The target was a GNAT family acetyltransferase from Eubacteriales: MIQNDDILNMNFYKKEKFTGSYQGMRYLIQKDQEEDAEDENVKHDIFRVTIWPGPYNFASTADDLKSSAVFPFTPEGKEQVVDWLNEQWSARRTEWPGR

The starting design was a 78-residue minibinder: MIIVFKLENGKIVYVEKRDYAIYEGNEVYSYPAEAYYFDKNGKVDKIKSFGGDIEDTSEESVLKKVKKYAEYALKYNQ

Here is the predicted structure of the unmutated complex.
């Protein structure tokens, strides 16, 4: 099970991206921005999370194997990232190699 | 380059490769470039890469890396 401490502190993502794997599911977590739904001149910081079946990295994996989601760039959004990663791993078990 | 192993009951449960610190203005960050966690059966459980990337996370690829790191540690880090 992926835990909150597994995906590092908020301050890490200001400058860096984080990648890893959990039991066959590979993931990439980045800070990004999206336009506000009601005002295109306002941008919000977000987590962008991408997953795909392993074992190869993002660059070596076909785009049609990748799924993604976005969450607010807040401590609460980080918890949502963790929950989403665990839900995707559990709900899509047959897609992740080796487990 | 620093290689760290943690053992429990004579079995490897964790391996990391540390790089030098990354400078961000006046701040210094030190994170493992590669970190590998193993379950009680010796199978790979979690893999983490900070700021870098691991091209192949298959069991075979990971075990080859662990063997390579162990050989390096025995040669240079007694």
């Amino acid at each position: 099970m992926i835990q909150n401490d597994d995906i590092l502190n908020m301050n890490f993502y200001k400058k860096e991206k984080f990648t890893g794997s959990y039991q066959g599911m590979r993931y990439l977590i980045q800070k990004d921005q999206e336009e506000d739904a009601e005002d295109e001149n306002v941008k919000h910081d977000i987590f962008r999370v991408t997953i795909w079946p392993g074992p190869y990295n993002f660059a070596s994996t076909a785009d049609d194997l990748k799924s993604s989601a976005v969450f607010p760039f807040t401590p609460e959004g980080k918890e949502q990232v963790v929950d989403w990663l665990n839900e995707q791993w559990s709900a899509r078990r047959t897609e992740w190699p080796g487990r | 380059m620093i290689i760290v192993f943690k053992l429990e009951n004579g079995k490897i449960v964790y391996v990391e490769k540390r790089d030098y610190a990354i400078y961000e203005g006046n701040e210094v960050y030190s994170y493992p470039a590669e970190a590998y966690y193993f379950d009680k059966n010796g199978k790979v459980d979690k893999i983490k890469s900070f700021g870098g990337d691991i091209e192949d996370t298959s069991e075979e690829s990971v075990l080859k890396k662990v063997k390579k790191y162990a050989e390096y540690a025995l040669k240079y880090n007694q």

The site centred on a target strand, Phe18 to Tyr22, which paired with the binder's fourth strand. Target Leu8, Phe12 and Phe18 formed a hydrophobic patch beside it, and target Asp6 and Arg99 offered charged partners. The binder loop following that strand ran across target Arg26 and Pro55 to Asn57. All structures and binding effects described here were computed, not measured.

Per the model, the first design, Ile47→His with Ser49→Thr, probably impaired recognition of the target. Both new side chains sat on the pairing strand and added hydrogen bonds, His47 to target Ser21 and Thr49 to target Thr19, while binder Thr57 lost its packing against target Arg26. The new bonds may not have repaid the cost of stripping water from polar groups. The starting design remained the current lead.

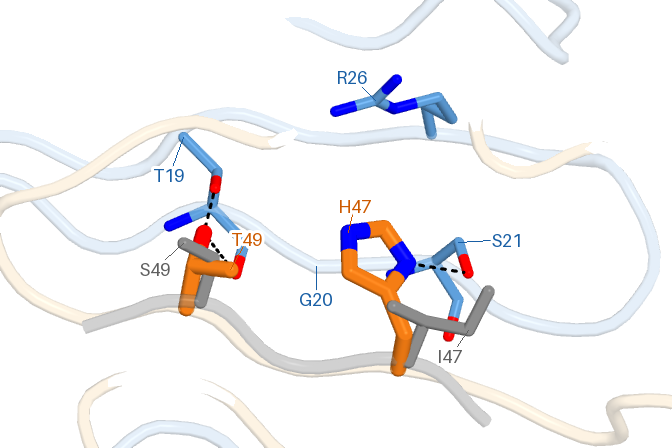
Ile47→His and Ser49→Thr near target Thr19, Gly20, Ser21 and Arg26, with old side chains gray, new ones orange and target residues blue. Each close-up shows one of several predicted models, with close polar atoms joined by dashes; the text follows the consensus of the predictions, so the two can differ.

When introduced together, Glu55→Asp and Glu59→Gln improved predicted binding. In the loop, Asp55 kept the backbone pairing with target Asn57 and added a side-chain hydrogen bond to it, although binder Val44 lost its bond to target Arg99. Helix position 59 made no lasting contact, so the shorter acid was the likelier contributor. This design became the current lead.

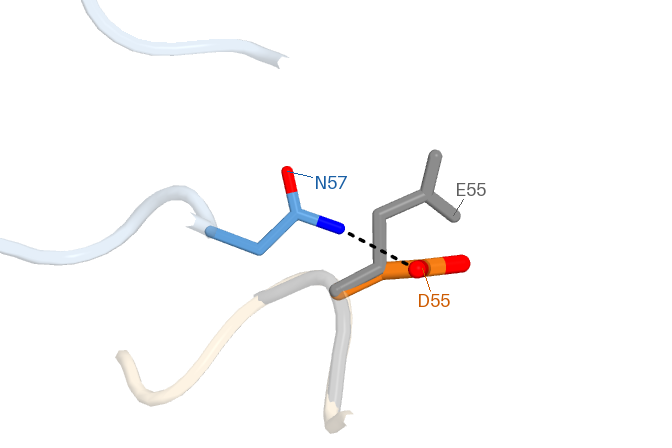
Glu55→Asp beside target Asn57.

For Ile54→Ala with Thr57→Pro, the predicted verdict was a greatly impaired binder. No reliable complex emerged. Previously, the Ile54 backbone had bonded to target Arg26, and Thr57 had held target Pro55 through both backbone and side chain. Proline lacks an amide hydrogen and a hydroxyl, which could have unfastened the loop.

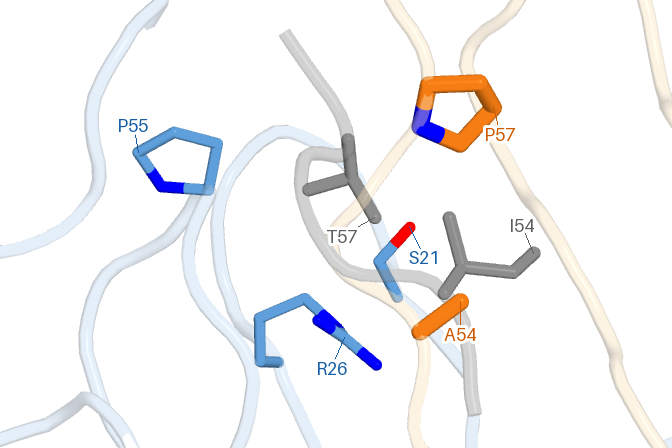
Ile54→Ala and Thr57→Pro near target Ser21, Arg26 and Pro55.

The model indicated that Ile22→Tyr, Ser49→Gly and Thr57→Val probably weakened recognition severely. Tyr22 only grazed target Lys15, and Gly49 kept its pairing with target Thr19, though glycine may have loosened the strand. Val57, similar to threonine in shape but without the hydroxyl, lost the side-chain bond to target Pro55. Binder Asp53 also lost its salt bridge to target Arg26.

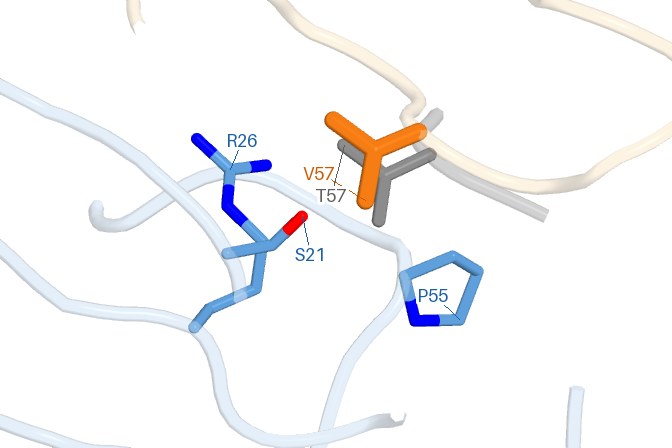
Thr57→Val near target Ser21, Arg26 and Pro55.

Introducing Glu8→Lys and Phe50→Pro strengthened modelled binding. Position 8, on the first strand, had no steady target partner. Pro50 rested on target Phe12 and Phe18, while binder Ser49 gained a backbone bond to target Thr19 and binder Asp53 bonded to the backbone of target Phe58. Proline's rigid ring may have organised the junction of strand and loop. Both changes passed into the current lead.

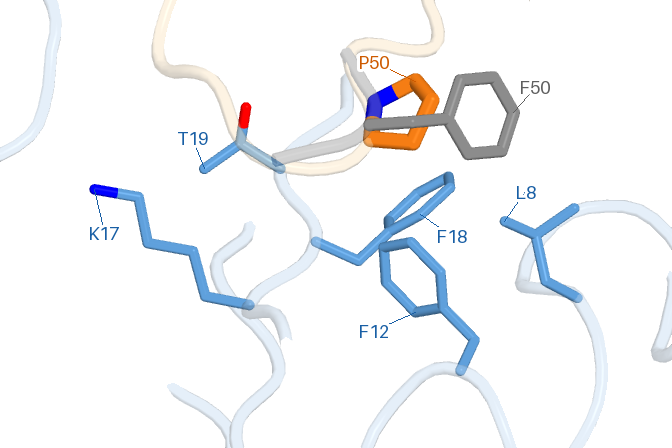
Phe50→Pro near target Leu8, Phe12, Phe18 and Thr19.

The design with Pro50→His, Gly51→Trp and Thr57→Gln was predicted to be a far poorer binder. The model could not place it with confidence. The changes removed proline from the hydrophobic patch, put a bulky ring where Gly51 had paired with target Lys17, and took away the hydroxyl bonded to target Pro55. Any of these could have mattered.

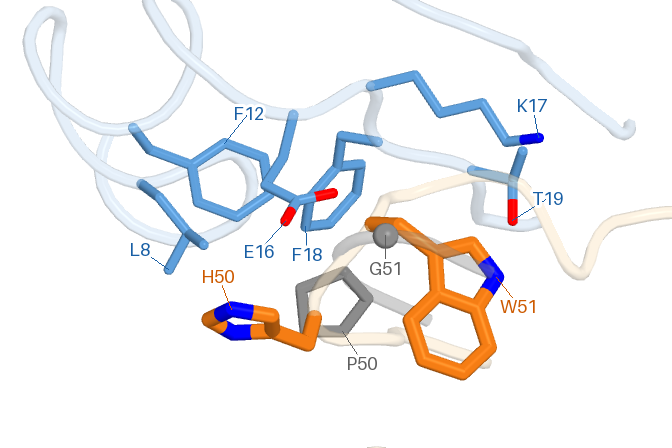
Gly51→Trp and Pro50→His, laid onto the earlier pose, near target Phe12, Glu16, Lys17 and Phe18.

According to the model, Leu7→Tyr, Lys48→Leu and Asn77→Gln probably enhanced recognition. Of these positions, only 48 steadily touched the target. Leucine gave up a salt bridge to target Asp6 but still packed against that residue and target Phe18, plausibly suiting the edge of the hydrophobic patch. Binder Tyr31 settled against target Leu8 and Phe12, and binder Asp45 gained a salt bridge to target Arg99. The current lead took on all three changes.

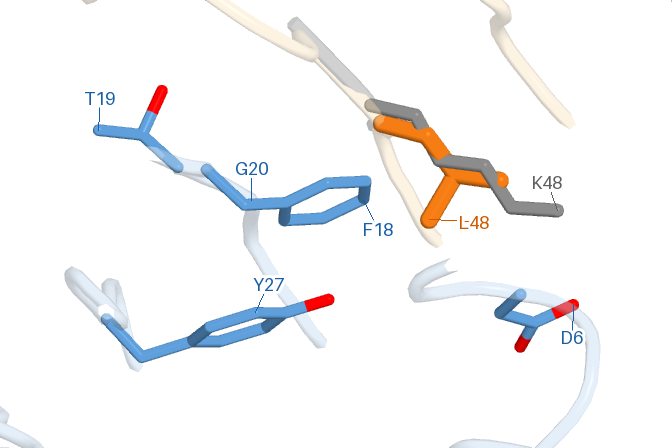
Lys48→Leu near target Asp6, Phe18 and Tyr27.

Once introduced, Ile47→Asn, Pro50→Val and Asp55→Thr sharply reduced predicted binding. With no dependable complex to inspect, only the old contacts offered clues: Ile47 had lain against target Ser21, Pro50 had covered the hydrophobic patch, and Asp55 had bonded to target Asn57. Strand and loop may have been disturbed together.

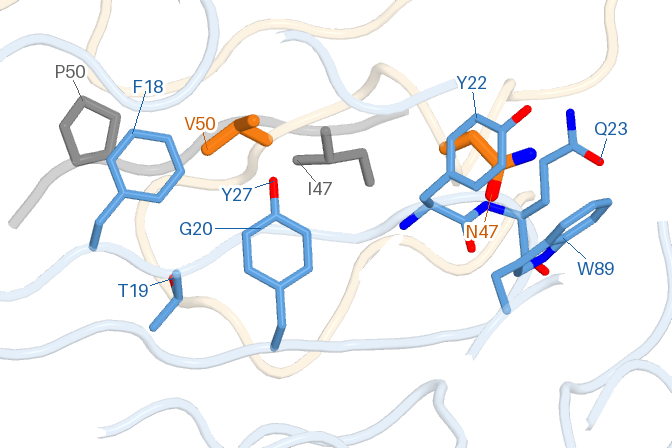
Pro50→Val and Ile47→Asn, laid onto the earlier pose, near target Phe18, Thr19, Gly20 and Tyr22.

For Glu24→Asp with Lys43→Leu, the computed verdict was a much weaker binder. Its placement on the target was uncertain. Of these loop residues, Glu24 had made no stable contact in the current lead and Lys43 had only brushed target Arg99, so the contacts did not explain the result.

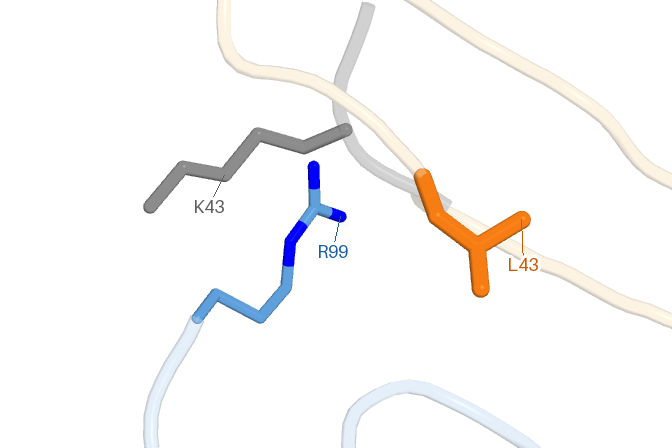
Lys43→Leu, laid onto the earlier pose, beside target Arg99.

In the model, Pro50→Leu with Thr57→Val probably impaired recognition greatly. Leu50 touched target Leu8 and Phe12 but no longer Phe18, and binder Tyr31 left the patch. Val57 again lacked the side-chain bond to target Pro55. Hydrophobic character alone appeared insufficient for this pair of positions.

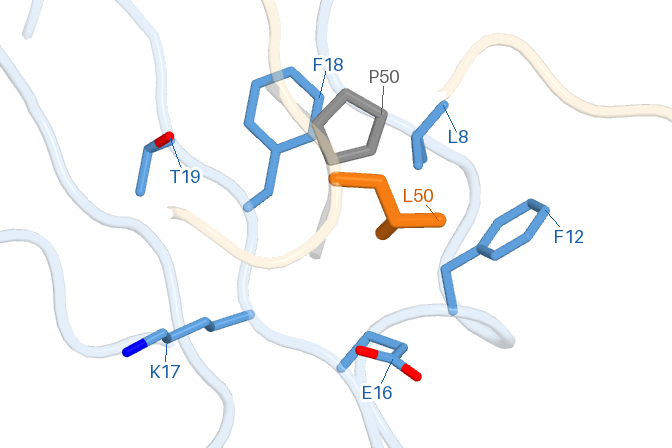
Pro50→Leu near target Leu8, Phe12 and Phe18.

Placed in the current lead, Tyr29→Arg and Pro50→Phe greatly weakened expected binding. Loop position 29 had no steady partner before or after. Phe50 reached the same target residues as proline, but binder Tyr31 lost its hold on the patch and binder Lys46 its bond to target Met1. The larger ring may have displaced Tyr31, although Arg29 could also have been responsible.

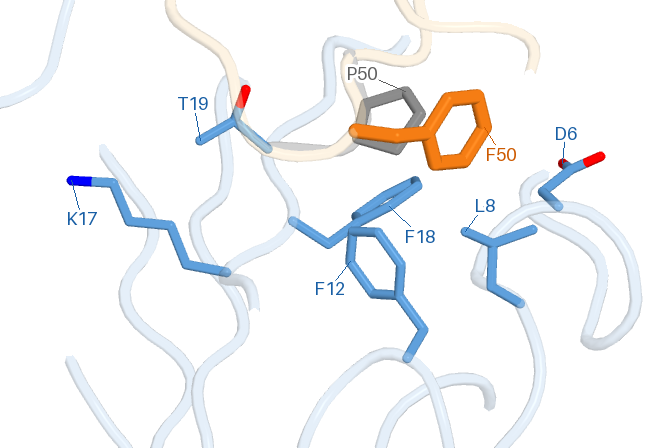
Pro50→Phe near target Asp6, Leu8, Phe12 and Phe18.

The combination of Asp45→Thr, Leu48→Phe and Ile54→Thr gave a binder predicted to be much worse. Thr45 kept its backbone pairing with target Gln23 but lost the side-chain bond to it and the salt bridge to target Arg99. Phe48 and Thr54 preserved their predecessors' contacts. The missing acid was thus a plausible cause, though binder Asp53 and Asp55 also lost hydrogen bonds.

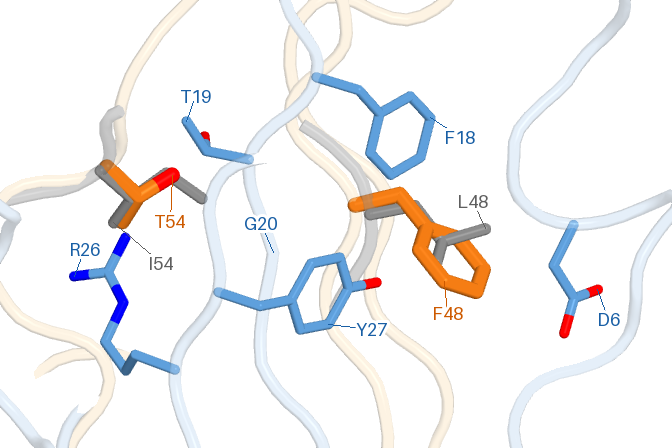
Leu48→Phe and Ile54→Thr near target Asp6, Phe18 and Arg26.

Per the model, Lys46→Gln, Ile47→Leu and Gly52→Asp probably damaged recognition severely. Neutral Gln46 still lay against target Tyr22 but lost the salt bridge to target Asp6 and the bond to target Met1. Leu47 stopped packing against target Ser21, while Asp52 retained the backbone bond to target Thr19. Losing the positive charge may have contributed.

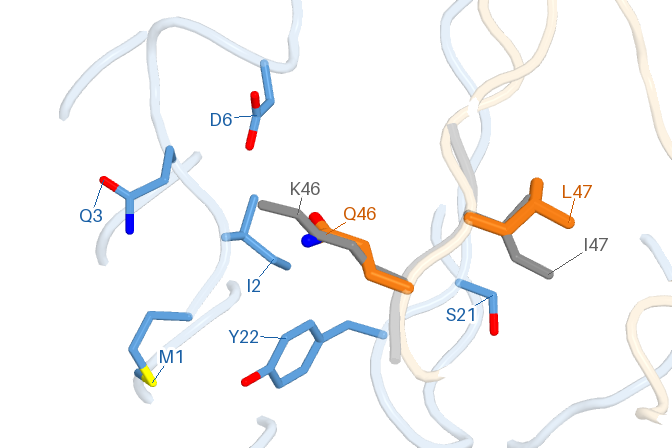
Lys46→Gln and Ile47→Leu near target Met1, Asp6, Ser21 and Tyr22.

When introduced together, Lys43→Met and Ile54→Thr greatly impaired computed binding. Each added a contact, Met43 packing against target Arg99 and Thr54 hydrogen bonding to target Arg26. Elsewhere, however, binder Tyr31 left the patch and binder Lys46 released target Met1, losses that perhaps outweighed the local gains.

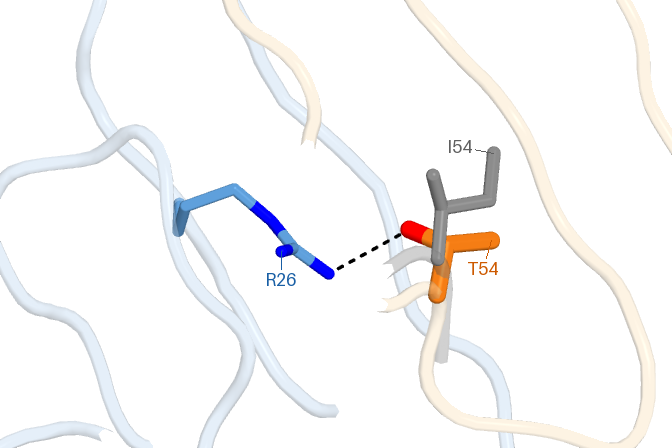
Ile54→Thr beside target Arg26.

For Pro50→Phe with Asp55→Glu, the predicted verdict was a far weaker binder. Both changes restored starting residues. Glu55 lost the side-chain bond to target Asn57, and although Phe50 covered the patch, binder Ser49 and Gly52 lost backbone bonds to target Thr19. This supported the value of the proline and the shorter acid without separating their effects.

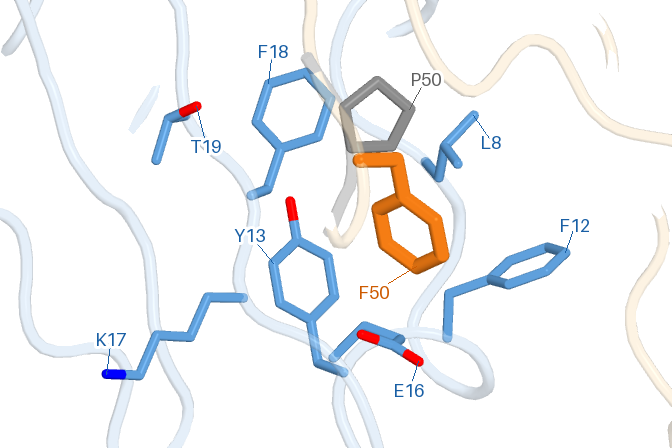
Pro50→Phe near target Leu8, Phe12, Phe18 and Thr19.

The model suggested that Lys8→Glu with Lys46→Arg probably left recognition intact. Arg46 lost the bond to target Met1 but kept the salt bridge to target Asp6 and the packing against target Tyr22, implying that either long cation could serve. Binder position 8 still had no steady partner. The current lead was retained.

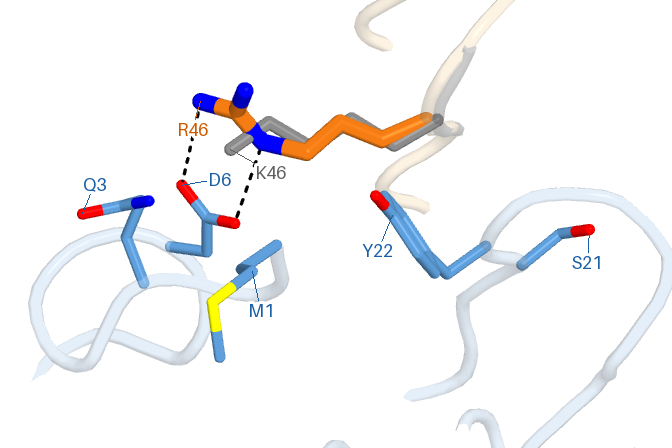
Lys46→Arg near target Met1, Asp6 and Tyr22.

Introducing Tyr29→Arg, Gly51→Asn and Ile54→Met impaired predicted binding. Asn51 added packing and a hydrogen bond with target Glu16, Met54 kept the backbone bond to target Arg26, and Arg29 made no lasting contact. Binder Tyr31 left the patch and binder Asp45 lost its side-chain bond to target Gln23, which may have cost more than Asn51 supplied.

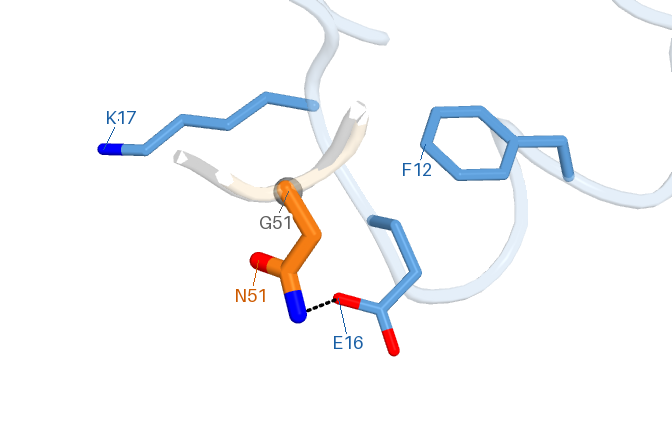
Gly51→Asn near target Phe12, Glu16 and Lys17.

The design carrying Tyr37→Pro and Asp56→Gly was computed to be a much poorer binder. Both old residues had touched the target only lightly. Gly56 formed a backbone bond to target Pro55, but binder Asp55 exchanged its backbone pairing with target Asn57 for other contacts there. Glycine may have rearranged the loop, and proline may have disrupted the binder's third strand.

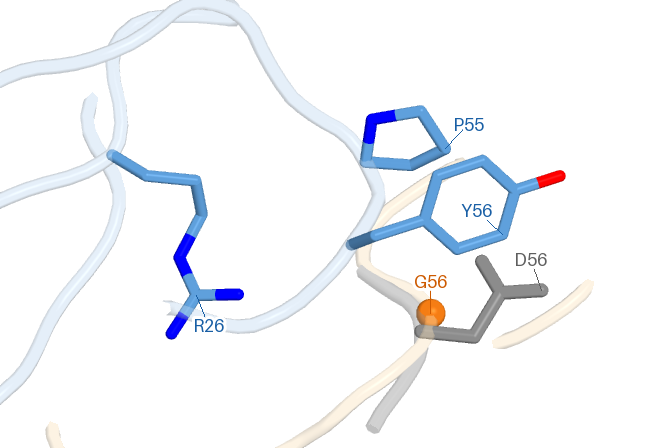
Asp56→Gly near target Arg26, Pro55 and Tyr56.

The best design overall therefore carried Leu7→Tyr, Glu8→Lys, Lys48→Leu, Phe50→Pro, Glu55→Asp, Glu59→Gln and Asn77→Gln. It was predicted to bind far better than the start, with a confidently modelled interface.

Its sequence was: MIIVFKYKNGKIVYVEKRDYAIYEGNEVYSYPAEAYYFDKNGKVDKILSPGGDIDDTSQESVLKKVKKYAEYALKYQQ

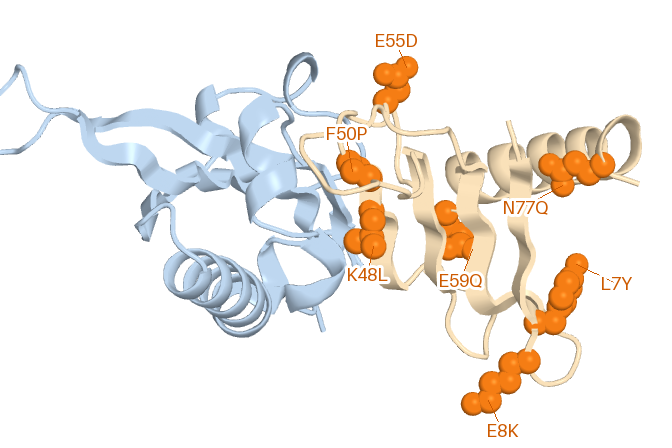
The whole final complex, with the target pale blue, the binder pale orange and the side chains that differ from the start as orange spheres.

The predictions favored a binder strand, positions 45 to 50, paired along target Thr19 to Gln23. Its preferred side chains were aspartate at 45 for target Gln23 and Arg99, lysine or arginine at 46 for target Asp6, and isoleucine at 47 against target Ser21. Binder Leu48, Pro50 and Tyr31 covered the hydrophobic patch. In the loop, the favored arrangement kept glycines at 51 and 52 and isoleucine at 54, with Asp53 facing target Arg26, Asp55 bonded to target Asn57, and the Thr57 hydroxyl bonded to the backbone of target Pro55.

Because the changes came in groups, these preferences remained inferences. The predictions disfavored designs that replaced Pro50, Ile54 or Thr57, neutralised position 45 or 46, or gained new hydrogen bonds while drawing binder Tyr31 away from the target's hydrophobic patch.